The starting design is a 115-residue nanobody that lies across the strands of a DUF4258 domain-containing protein from unclassified Elusimicrobiota. Every structure and binding outcome here is computed, and none has been checked by experiment.

Target sequence: MVVTYTKHCEIRIKQRNLKKSYIEQTVLKPDKTIDSFGKRKLAQKKLFDKTLEVVFIQENNDFIIITAYWLTEVKE

Starting binder sequence: EVQLVESGGGLVQAGESLRLSCAASGSLSNVEFWGWYRQPPGKQREGVAAIDANGEKLYAESVKGRFAISKANAKNTVYLQMNSLRPEDTAVYYCKVLDDDLAYWGQGTQVTVSS

Predicted complex (target, then binder):
């Protein structure tokens, strides 16, 4: 299993002060996944008091991380 | 605080058209992309269409040629024109925006297409 980050993703991770460990937890054990465009998928995982969403491509056991960002969710 | 509000959903017959709108109720600073997703009954949410800051558009294969995404940056609004609707297009439709380093999802609007 190999987790690879695109150049775009490396820039965004730095800008957003995201840790790769959060991203890897999210794609390996997501709370929810969504099919996106082409070969891309979205993985979501609640971490602390926020949800991380990771855009990735999975080929066999390997993951290519395209980007990641936090979500806000509506709650009562 | 930003909220996305979808509108324009409803009940229509197959072959008809609908236009969905999604407007942000707060300030957006640097929109990277807008997206439309849908969740059919009993299925997982799936991507429908997206438009990025450069105006580049993506569509799911099942909607190409029938749906058109567009945006009005001055209104912080994204649109989805849905033509030649089919019963399998029945779903709750959600919009999403990635603004700077934070993404927001809307609460969804129901689209029902009867045969």
């Amino acid at each position: 299993m190999v987790v690879t980050y695109t150049k775009h993703c490396e820039i965004r991770i730095k800008q957003r002060n995201l840790k790769k460990s959060y991203i890897e937890q999210t794609v390996l054990k997501p709370d929810k996944t969504i099919d996106s465009f082409g070969k891309r998928k979205l993985a979501q995982k609640k971490l602390f008091d926020k949800t991380l969403e990771v855009v990735f491509i999975q080929e066999n056991n390997d993951f290519i991380i395209i980007t990641a960002y936090w979500l806000t969710e509506v709650k009562e | 605080e930003v909220q996305l509000v979808e509108s324009g959903g409803g009940l229509v017959q197959a072959g008809e058209s609908l236009r969905l709108s999604c407007a942000a109720s707060g300030s957006l600073s640097n929109v990277e992309f807008w997206g439309w997703y849908r969740q059919p009954p009993g299925k997982q949410r799936e991507g429908v269409a997206a438009i990025d800051a450069n105006g580049e558009k993506l569509y799911a294969e099942s909607v190409k040629g029938r749906f058109a995404i567009s945006k009005a940056n001055a209104k912080n609004t994204v649109y989805l024109q849905m033509n030649s609707l089919r019963p399998e297009d029945t779903a709750v439709y959600y919009c999403k925006v990635l603004d700077d380093d934070l993404a927001y999802w809307g609460q969804g609007t129901q689209v029902t297409v009867s045969s």

Numbering is sequential along each chain, with no antibody scheme. In the binder's CDR3, A103 pairs its backbone with target W70 and T72, L98 rests on target Y69, and K96 forms a salt bridge with target E53. CDR2 covers target F37, while E32 in CDR1 reaches the target's helical R12 and R16. The framework lies against target I34, D35, L42 and L71. This design is the first parent sequence.

Introduced into the parent sequence, L to T at position 58 and D to T at position 101 produce no net change in predicted binding. In CDR2, T58 keeps leucine's contact with target F37, and in CDR3, T101 leans on target R16 as aspartate does. Both contacts appear to tolerate a small polar side chain. The parent sequence stays.

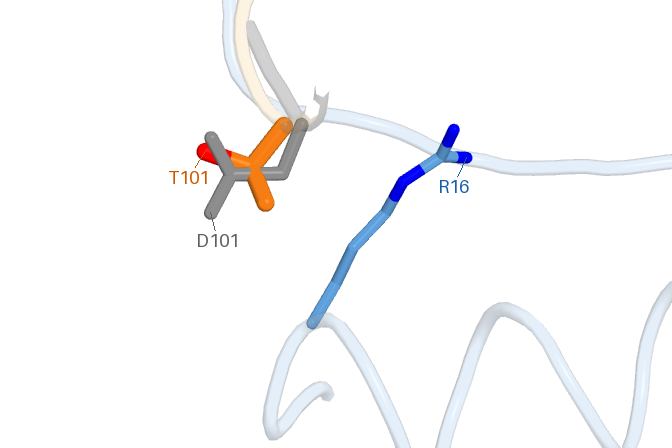
D to T at binder position 101, with the old side chain in gray, the new one in orange and target R16 in blue. These views use one predicted model apiece and draw its polar contacts as dashes; the text counts only contacts that most of the models share.

The predicted effect on affinity of L to F at position 98 with A to P at position 103 is detrimental. Both original CDR3 residues touch target Y69, and the candidate cannot be placed reliably. Proline lacks the amide hydrogen used in backbone pairing, and phenylalanine may crowd Y69, so either could be responsible. Neither is kept.

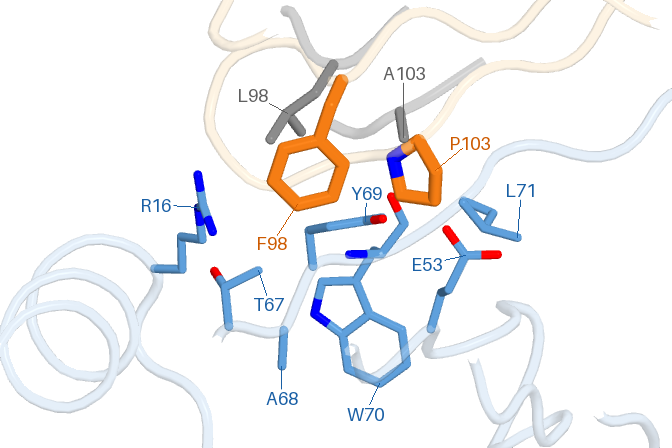
A to P at position 103 and L to F at position 98, laid onto the parent pose near target Y69, W70 and L71.

Grafting D to E at position 100 and L to M at position 102 onto the parent sequence leaves its modelled grip about the same. In the parent, binder D100 has a backbone hydrogen bond to target R16, and binder L102 lies against target W70, L71 and T72. The new contacts are uncertain, though retaining an acid and a hydrophobic residue may explain the tolerance. The pair is set aside.

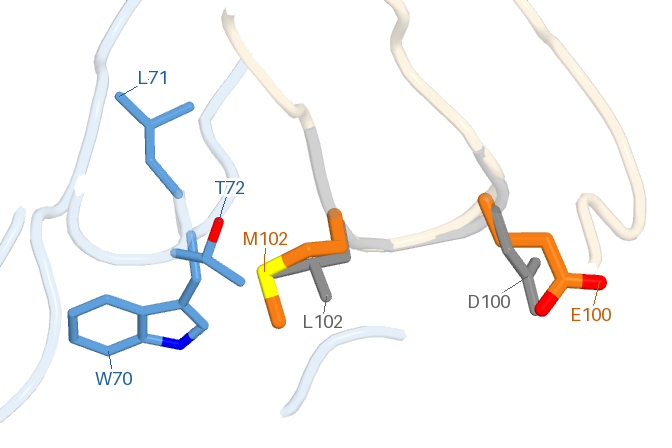
L to M at position 102 and D to E at position 100, with target W70, L71 and T72.

With D to T at position 100 and D to N at position 101 in place, predicted binding stays level. Two negative charges leave CDR3 beside target R16, which suggests that charge here is dispensable in this parent. The model gives no dependable placement for the replacements, and both aspartates stay.

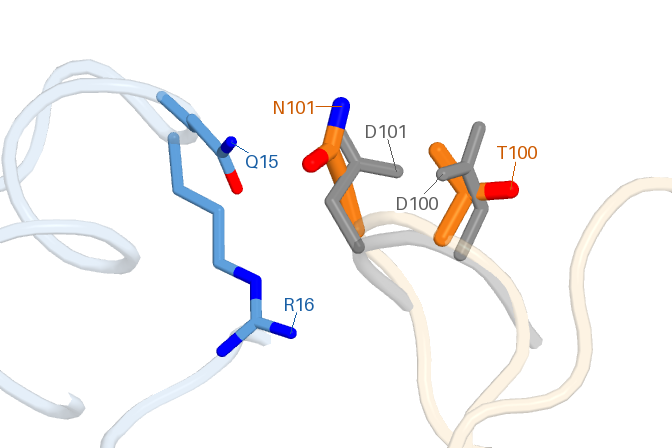
D to N at position 101 and D to T at position 100, beside target Q15 and R16.

Made together, E to W at position 32 and K to N at position 96 produce a loss in predicted binding. Tryptophan cannot reproduce the salt bridges from binder E32 to target R12 and R16. Asparagine is neutral and shorter than binder K96, which reaches both target E53 and Y69. Lost pairing or added bulk could account for the result, but the pose is unresolved. The candidate is dropped.

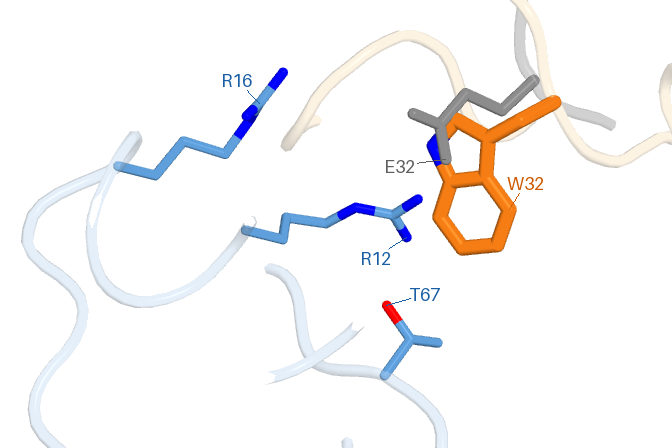
E to W at position 32, with target R12, R16 and T67.

No effect on affinity is expected from E to L at position 32 with D to E at position 101. Binder L32 gives up both arginine salt bridges and only grazes target R16. Binder E101 trades packing on R16 for faint contact with target R16, Y69 and W70, and the backbone bond from binder A103 to target T72 disappears. The level outcome suggests that those salt bridges contribute little net energy, perhaps because water competes for the charges. The parent sequence is retained.

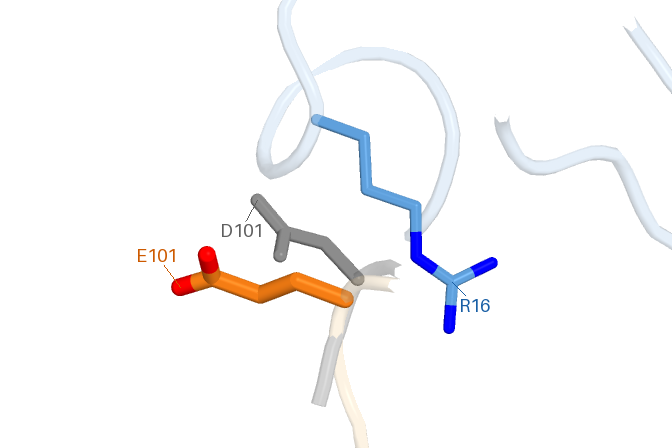
D to E at position 101, next to target R16.

Adding E to L at position 32 and L to A at position 102 to the parent sequence leaves its predicted hold on the target unchanged. This removes the CDR1 charge facing the target arginines and most of the side chain covering target W70, L71 and T72. Neither seems essential, although the resulting geometry is uncertain. The candidate is not carried forward.

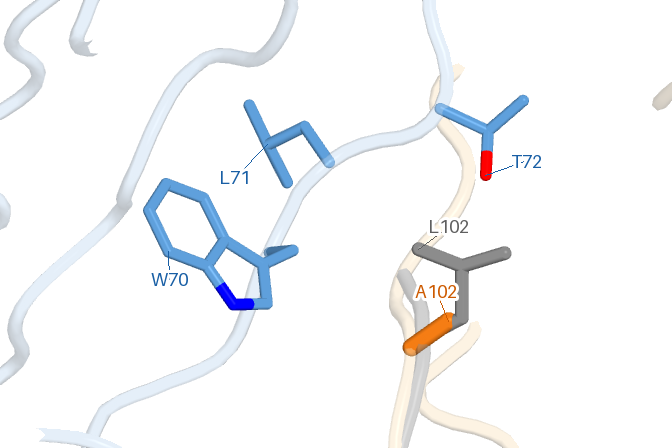
L to A at position 102, with target W70, L71 and T72.

With E to L at position 32 and L to E at position 58 in place, predicted binding rises. Binder L32 again just brushes target R16. Binder E58 preserves the packing on target F37 and adds a salt bridge to target R40, as glutamate offers both a short hydrocarbon stem and a charged tip. In the framework, Q44 gains a hydrogen bond to target T33, R45 a backbone bond with target D35, and W105 contact with target L42. Since L32 also occurs in two level candidates, E58 is the likelier contributor, though it is not tested alone. This candidate becomes the parent sequence.

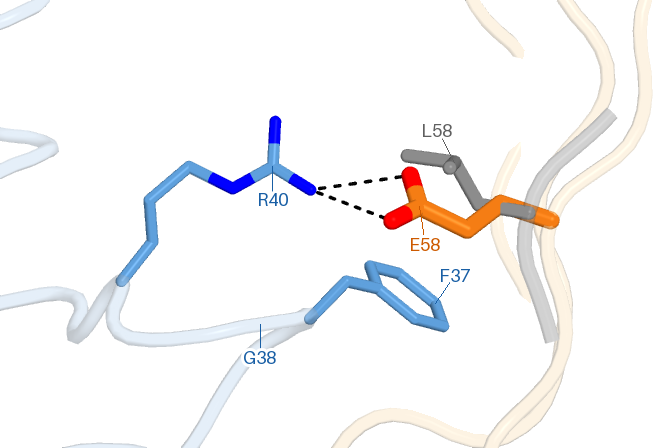
L to E at position 58, with target F37, G38 and R40.

Introduced into this parent, Y to S at position 59 and A to Y at position 103 produce a large loss in predicted binding. Binder Y59 in CDR2 has only marginal contact with target F37, whereas binder A103 sits against target Y69 where the two backbones pair. No reliable pose emerges, but an aromatic ring there could plausibly force the chains apart. Losing Y59 might also unsettle CDR2. Both substitutions are discarded.

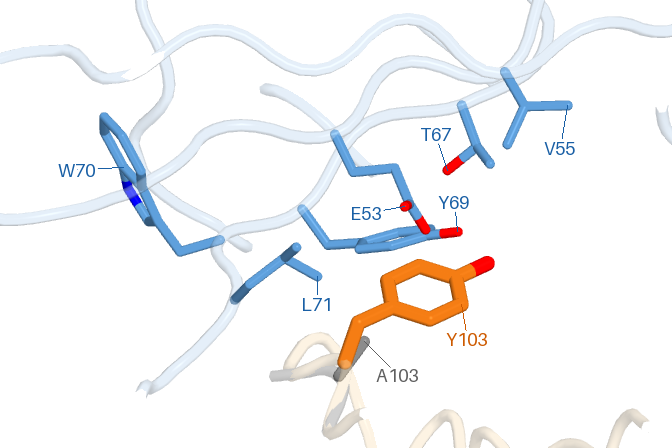
A to Y at position 103, laid onto the parent pose among target E53, V55, Y69 and L71.

The expected effect on affinity of K to M at position 96 with D to L at position 101 is strongly detrimental. Methionine approaches lysine in length, but lacks the ammonium group that pairs with target E53 and donates a hydrogen bond to target Y69. Leucine replaces an acid resting on target R16. With no trustworthy pose, suspicion falls on position 96 by inference, since position 101 has tolerated several replacements. The parent sequence stands.

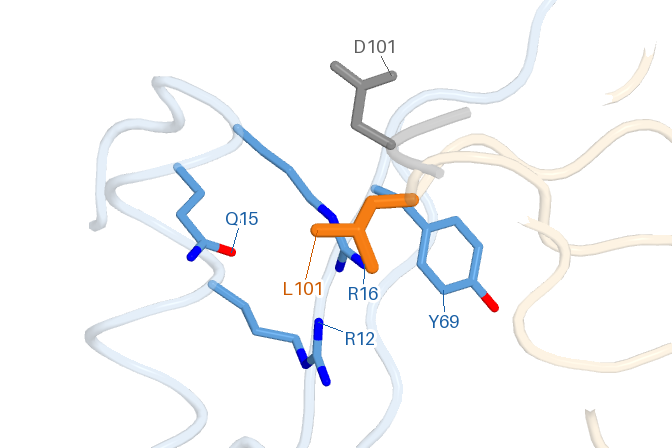
D to L at position 101, laid onto the parent pose near target R12, Q15, R16 and Y69.

Grafting Y to H at position 59 and D to P at position 101 onto the parent sequence leaves its computed grip much as it is. Binder H59 skims target F37 as tyrosine does, and binder P101 maintains contact with target R16. Binder D100 exchanges its backbone hydrogen bond to R16 for a salt bridge, while binder A103 loses its bond to target T72. These shifts may offset each other, and the candidate is not adopted.

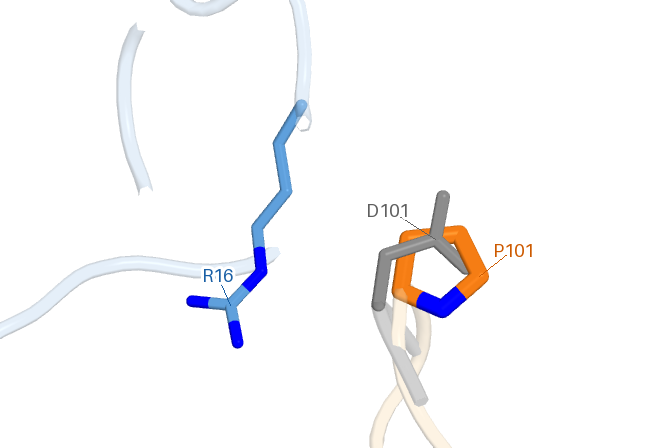
D to P at position 101, beside target R16.

With D to L at position 101 and A to G at position 103 in place, predicted binding rises sharply. Binder L101 has only light contact with target R16 and Y69. G103 loses alanine's packing on Y69 but keeps the backbone bonds to target W70 and T72. Elsewhere, binder Y37 now meets and hydrogen bonds to target S36, and binder D100 gains a salt bridge with target R12. Removing the methyl group may let the binder settle more closely, although the two substitutions are not separated. Both enter the parent sequence.

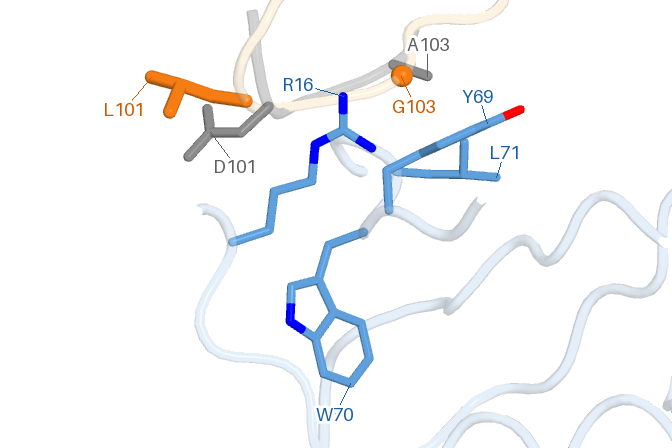
A to G at position 103 and D to L at position 101, with target R16, Y69, W70 and L71.

Placed in the parent sequence, A to S at position 53 and E to G at position 56 produce no net change in modelled binding. Neither CDR2 position holds a stable contact with the target before or after, which probably explains why adding a hydroxyl and removing a charge matter so little. The parent is unchanged.

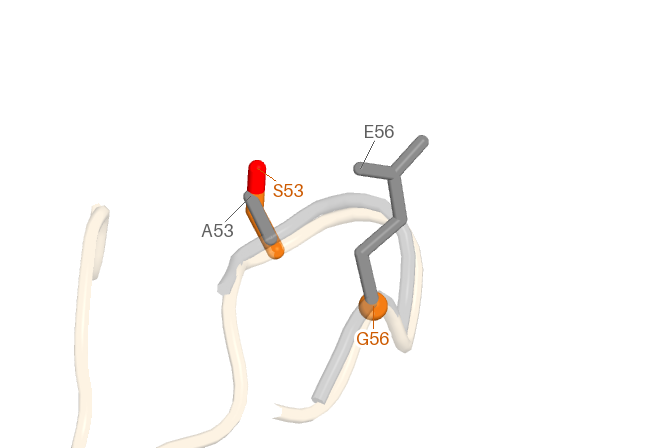
A to S at position 53 and E to G at position 56, with no target residue near enough to draw.

For L to I at position 32 with L to I at position 98, the predicted effect on affinity is strongly detrimental. Binder I32 loses leucine's faint contact with target R12 and R16, while binder I98 still rests on target Y69. Binder F33 gains contact with target F37, and binder D100 and L101 engage R16 more closely. However, the bonds from binder Q44 and R45 to target T33 and D35 go, as does binder L102's packing on target W70. Branching nearer the backbone may shift the binder's seating, but the contacts do not fully explain so large a loss. Both leucines stay.

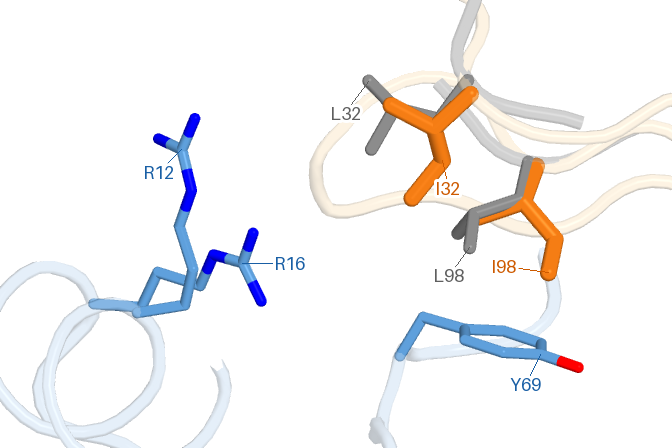
L to I at positions 98 and 32, with target R12, R16 and Y69.

Grafting E to V at position 58 and G to S at position 103 onto the parent sequence greatly loosens its predicted grip. Valine cannot form the salt bridge with target R40, and serine puts a side chain back where the binder pairs with target W70 and T72. Either could be costly, and the pose is too uncertain to tell them apart. The candidate is rejected.

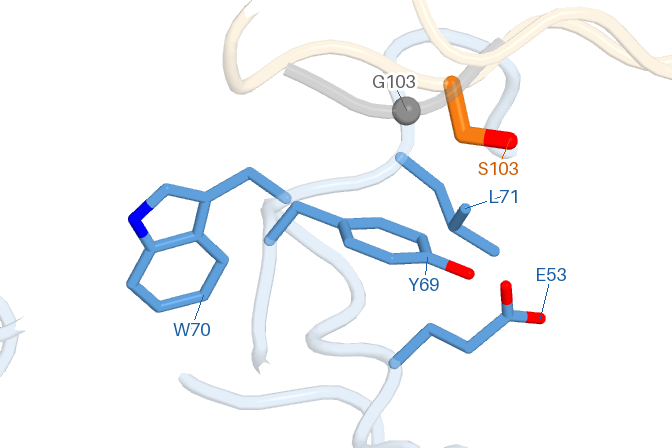
G to S at position 103, with target E53, Y69, W70 and L71.

With L to I at position 102 and G to S at position 103 in place, computed binding falls steeply. In the parent, both residues meet target W70 and T72, L102 by packing and G103 by backbone bonds. The candidate has no settled pose. Two large losses now share S103, which points to limited room there, although isoleucine could also disturb the neighbouring backbone. Neither is retained.

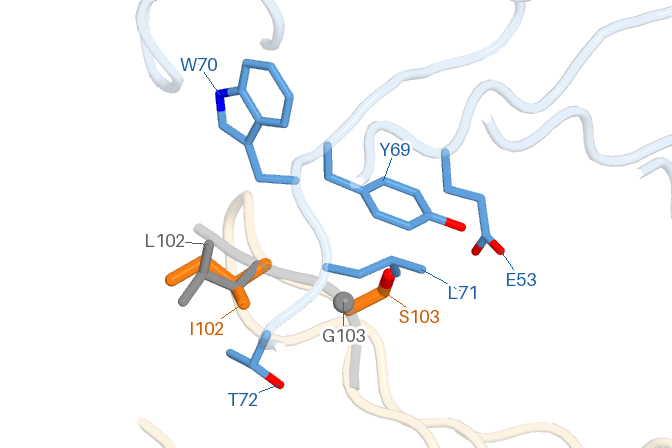
G to S at position 103 and L to I at position 102, laid onto the parent pose near target Y69, W70, L71 and T72.

Introduced into the parent sequence, V to I at position 31 and L to A at position 102 produce a gain in predicted binding. Position 31 in CDR1 makes no lasting target contact with either side chain. Binder A102 gives up leucine's packing and only skims target Y69, W70 and T72. The new contacts are at the binder's N terminus, where V2 pairs its backbone with target K75, Q3 lies against K75, and L4 meets target V74. A smaller residue at 102 may let the target's tail approach, but A102 also appears in an earlier level candidate, so I31 or the changed background may matter. Both substitutions are carried forward.

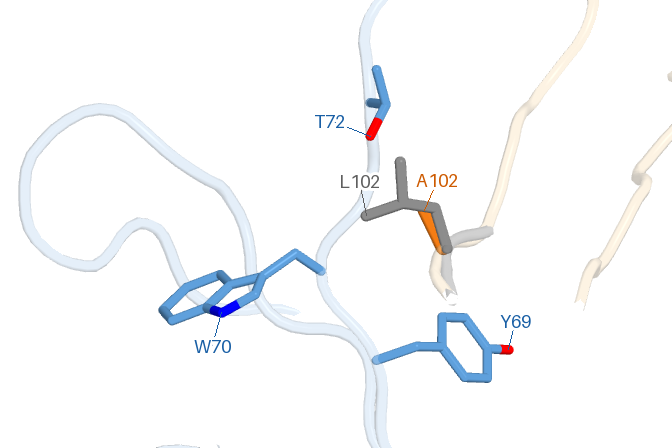
L to A at position 102, with target Y69, W70 and T72.

No effect on affinity is expected from D to S at position 52 with L to Y at position 101. Position 52 in CDR2 has no steady target contact either way. Binder Y101 grazes target R16 and Y69 as leucine does, and just reaches target Q15, so the ring seems to find little to hold. The parent sequence is kept.

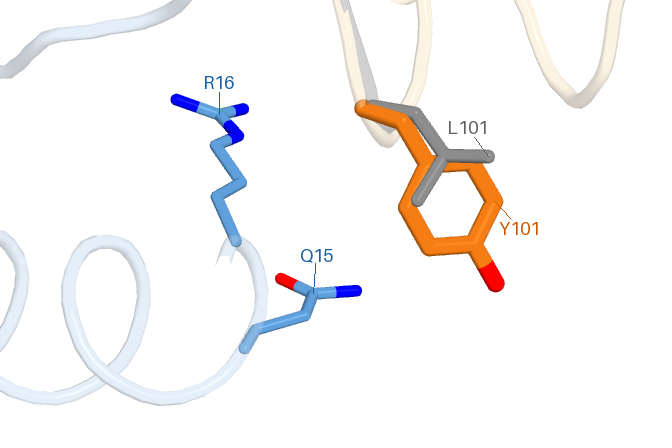
L to Y at position 101, beside target Q15 and R16.

The best design overall carries I31, L32, E58, L101, A102 and G103, and is predicted to bind far better than the starting design.

Final binder sequence: EVQLVESGGGLVQAGESLRLSCAASGSLSNILFWGWYRQPPGKQREGVAAIDANGEKEYAESVKGRFAISKANAKNTVYLQMNSLRPEDTAVYYCKVLDDLAGYWGQGTQVTVSS

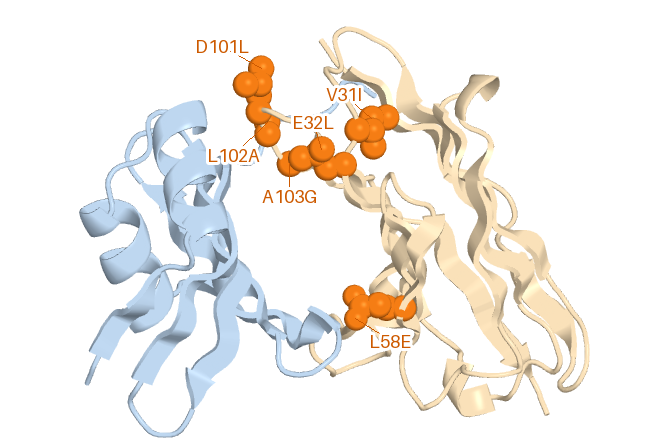
The whole final complex, with the target in pale blue, the binder in pale orange and the side chains that differ from the start as orange spheres.

Against this target, the predictions favor a binder that pairs backbone to backbone at several sites: G103 with target W70 and T72, R45 and G47 with target D35, and V2 with target K75. Glycine is the preferred residue at binder position 103, and alanine suffices at 102. Nonpolar and aromatic side chains fill in around these bonds, with binder Y37 and W105 over target I34 and L42, binder A50 on target F37, binder L98 on target Y69, and binder L4 and Y104 on target V74.

The favored charges are a lysine at binder position 96 for target E53 and Y69, and a glutamate at 58 that lies along target F37 to reach R40. Acids facing target R12 and R16 appear less important, although the final design keeps D100 there. Position 101 accepts varied side chains, and the substitutions tried at 52, 53 and 56 make little difference. Because every substitution comes with a partner, individual assignments remain inferences. Within that limit, the predictions argue against removing the charge at 96, putting proline, serine or tyrosine at 103, replacing L98 with phenylalanine, or changing both L32 and L98 to isoleucine.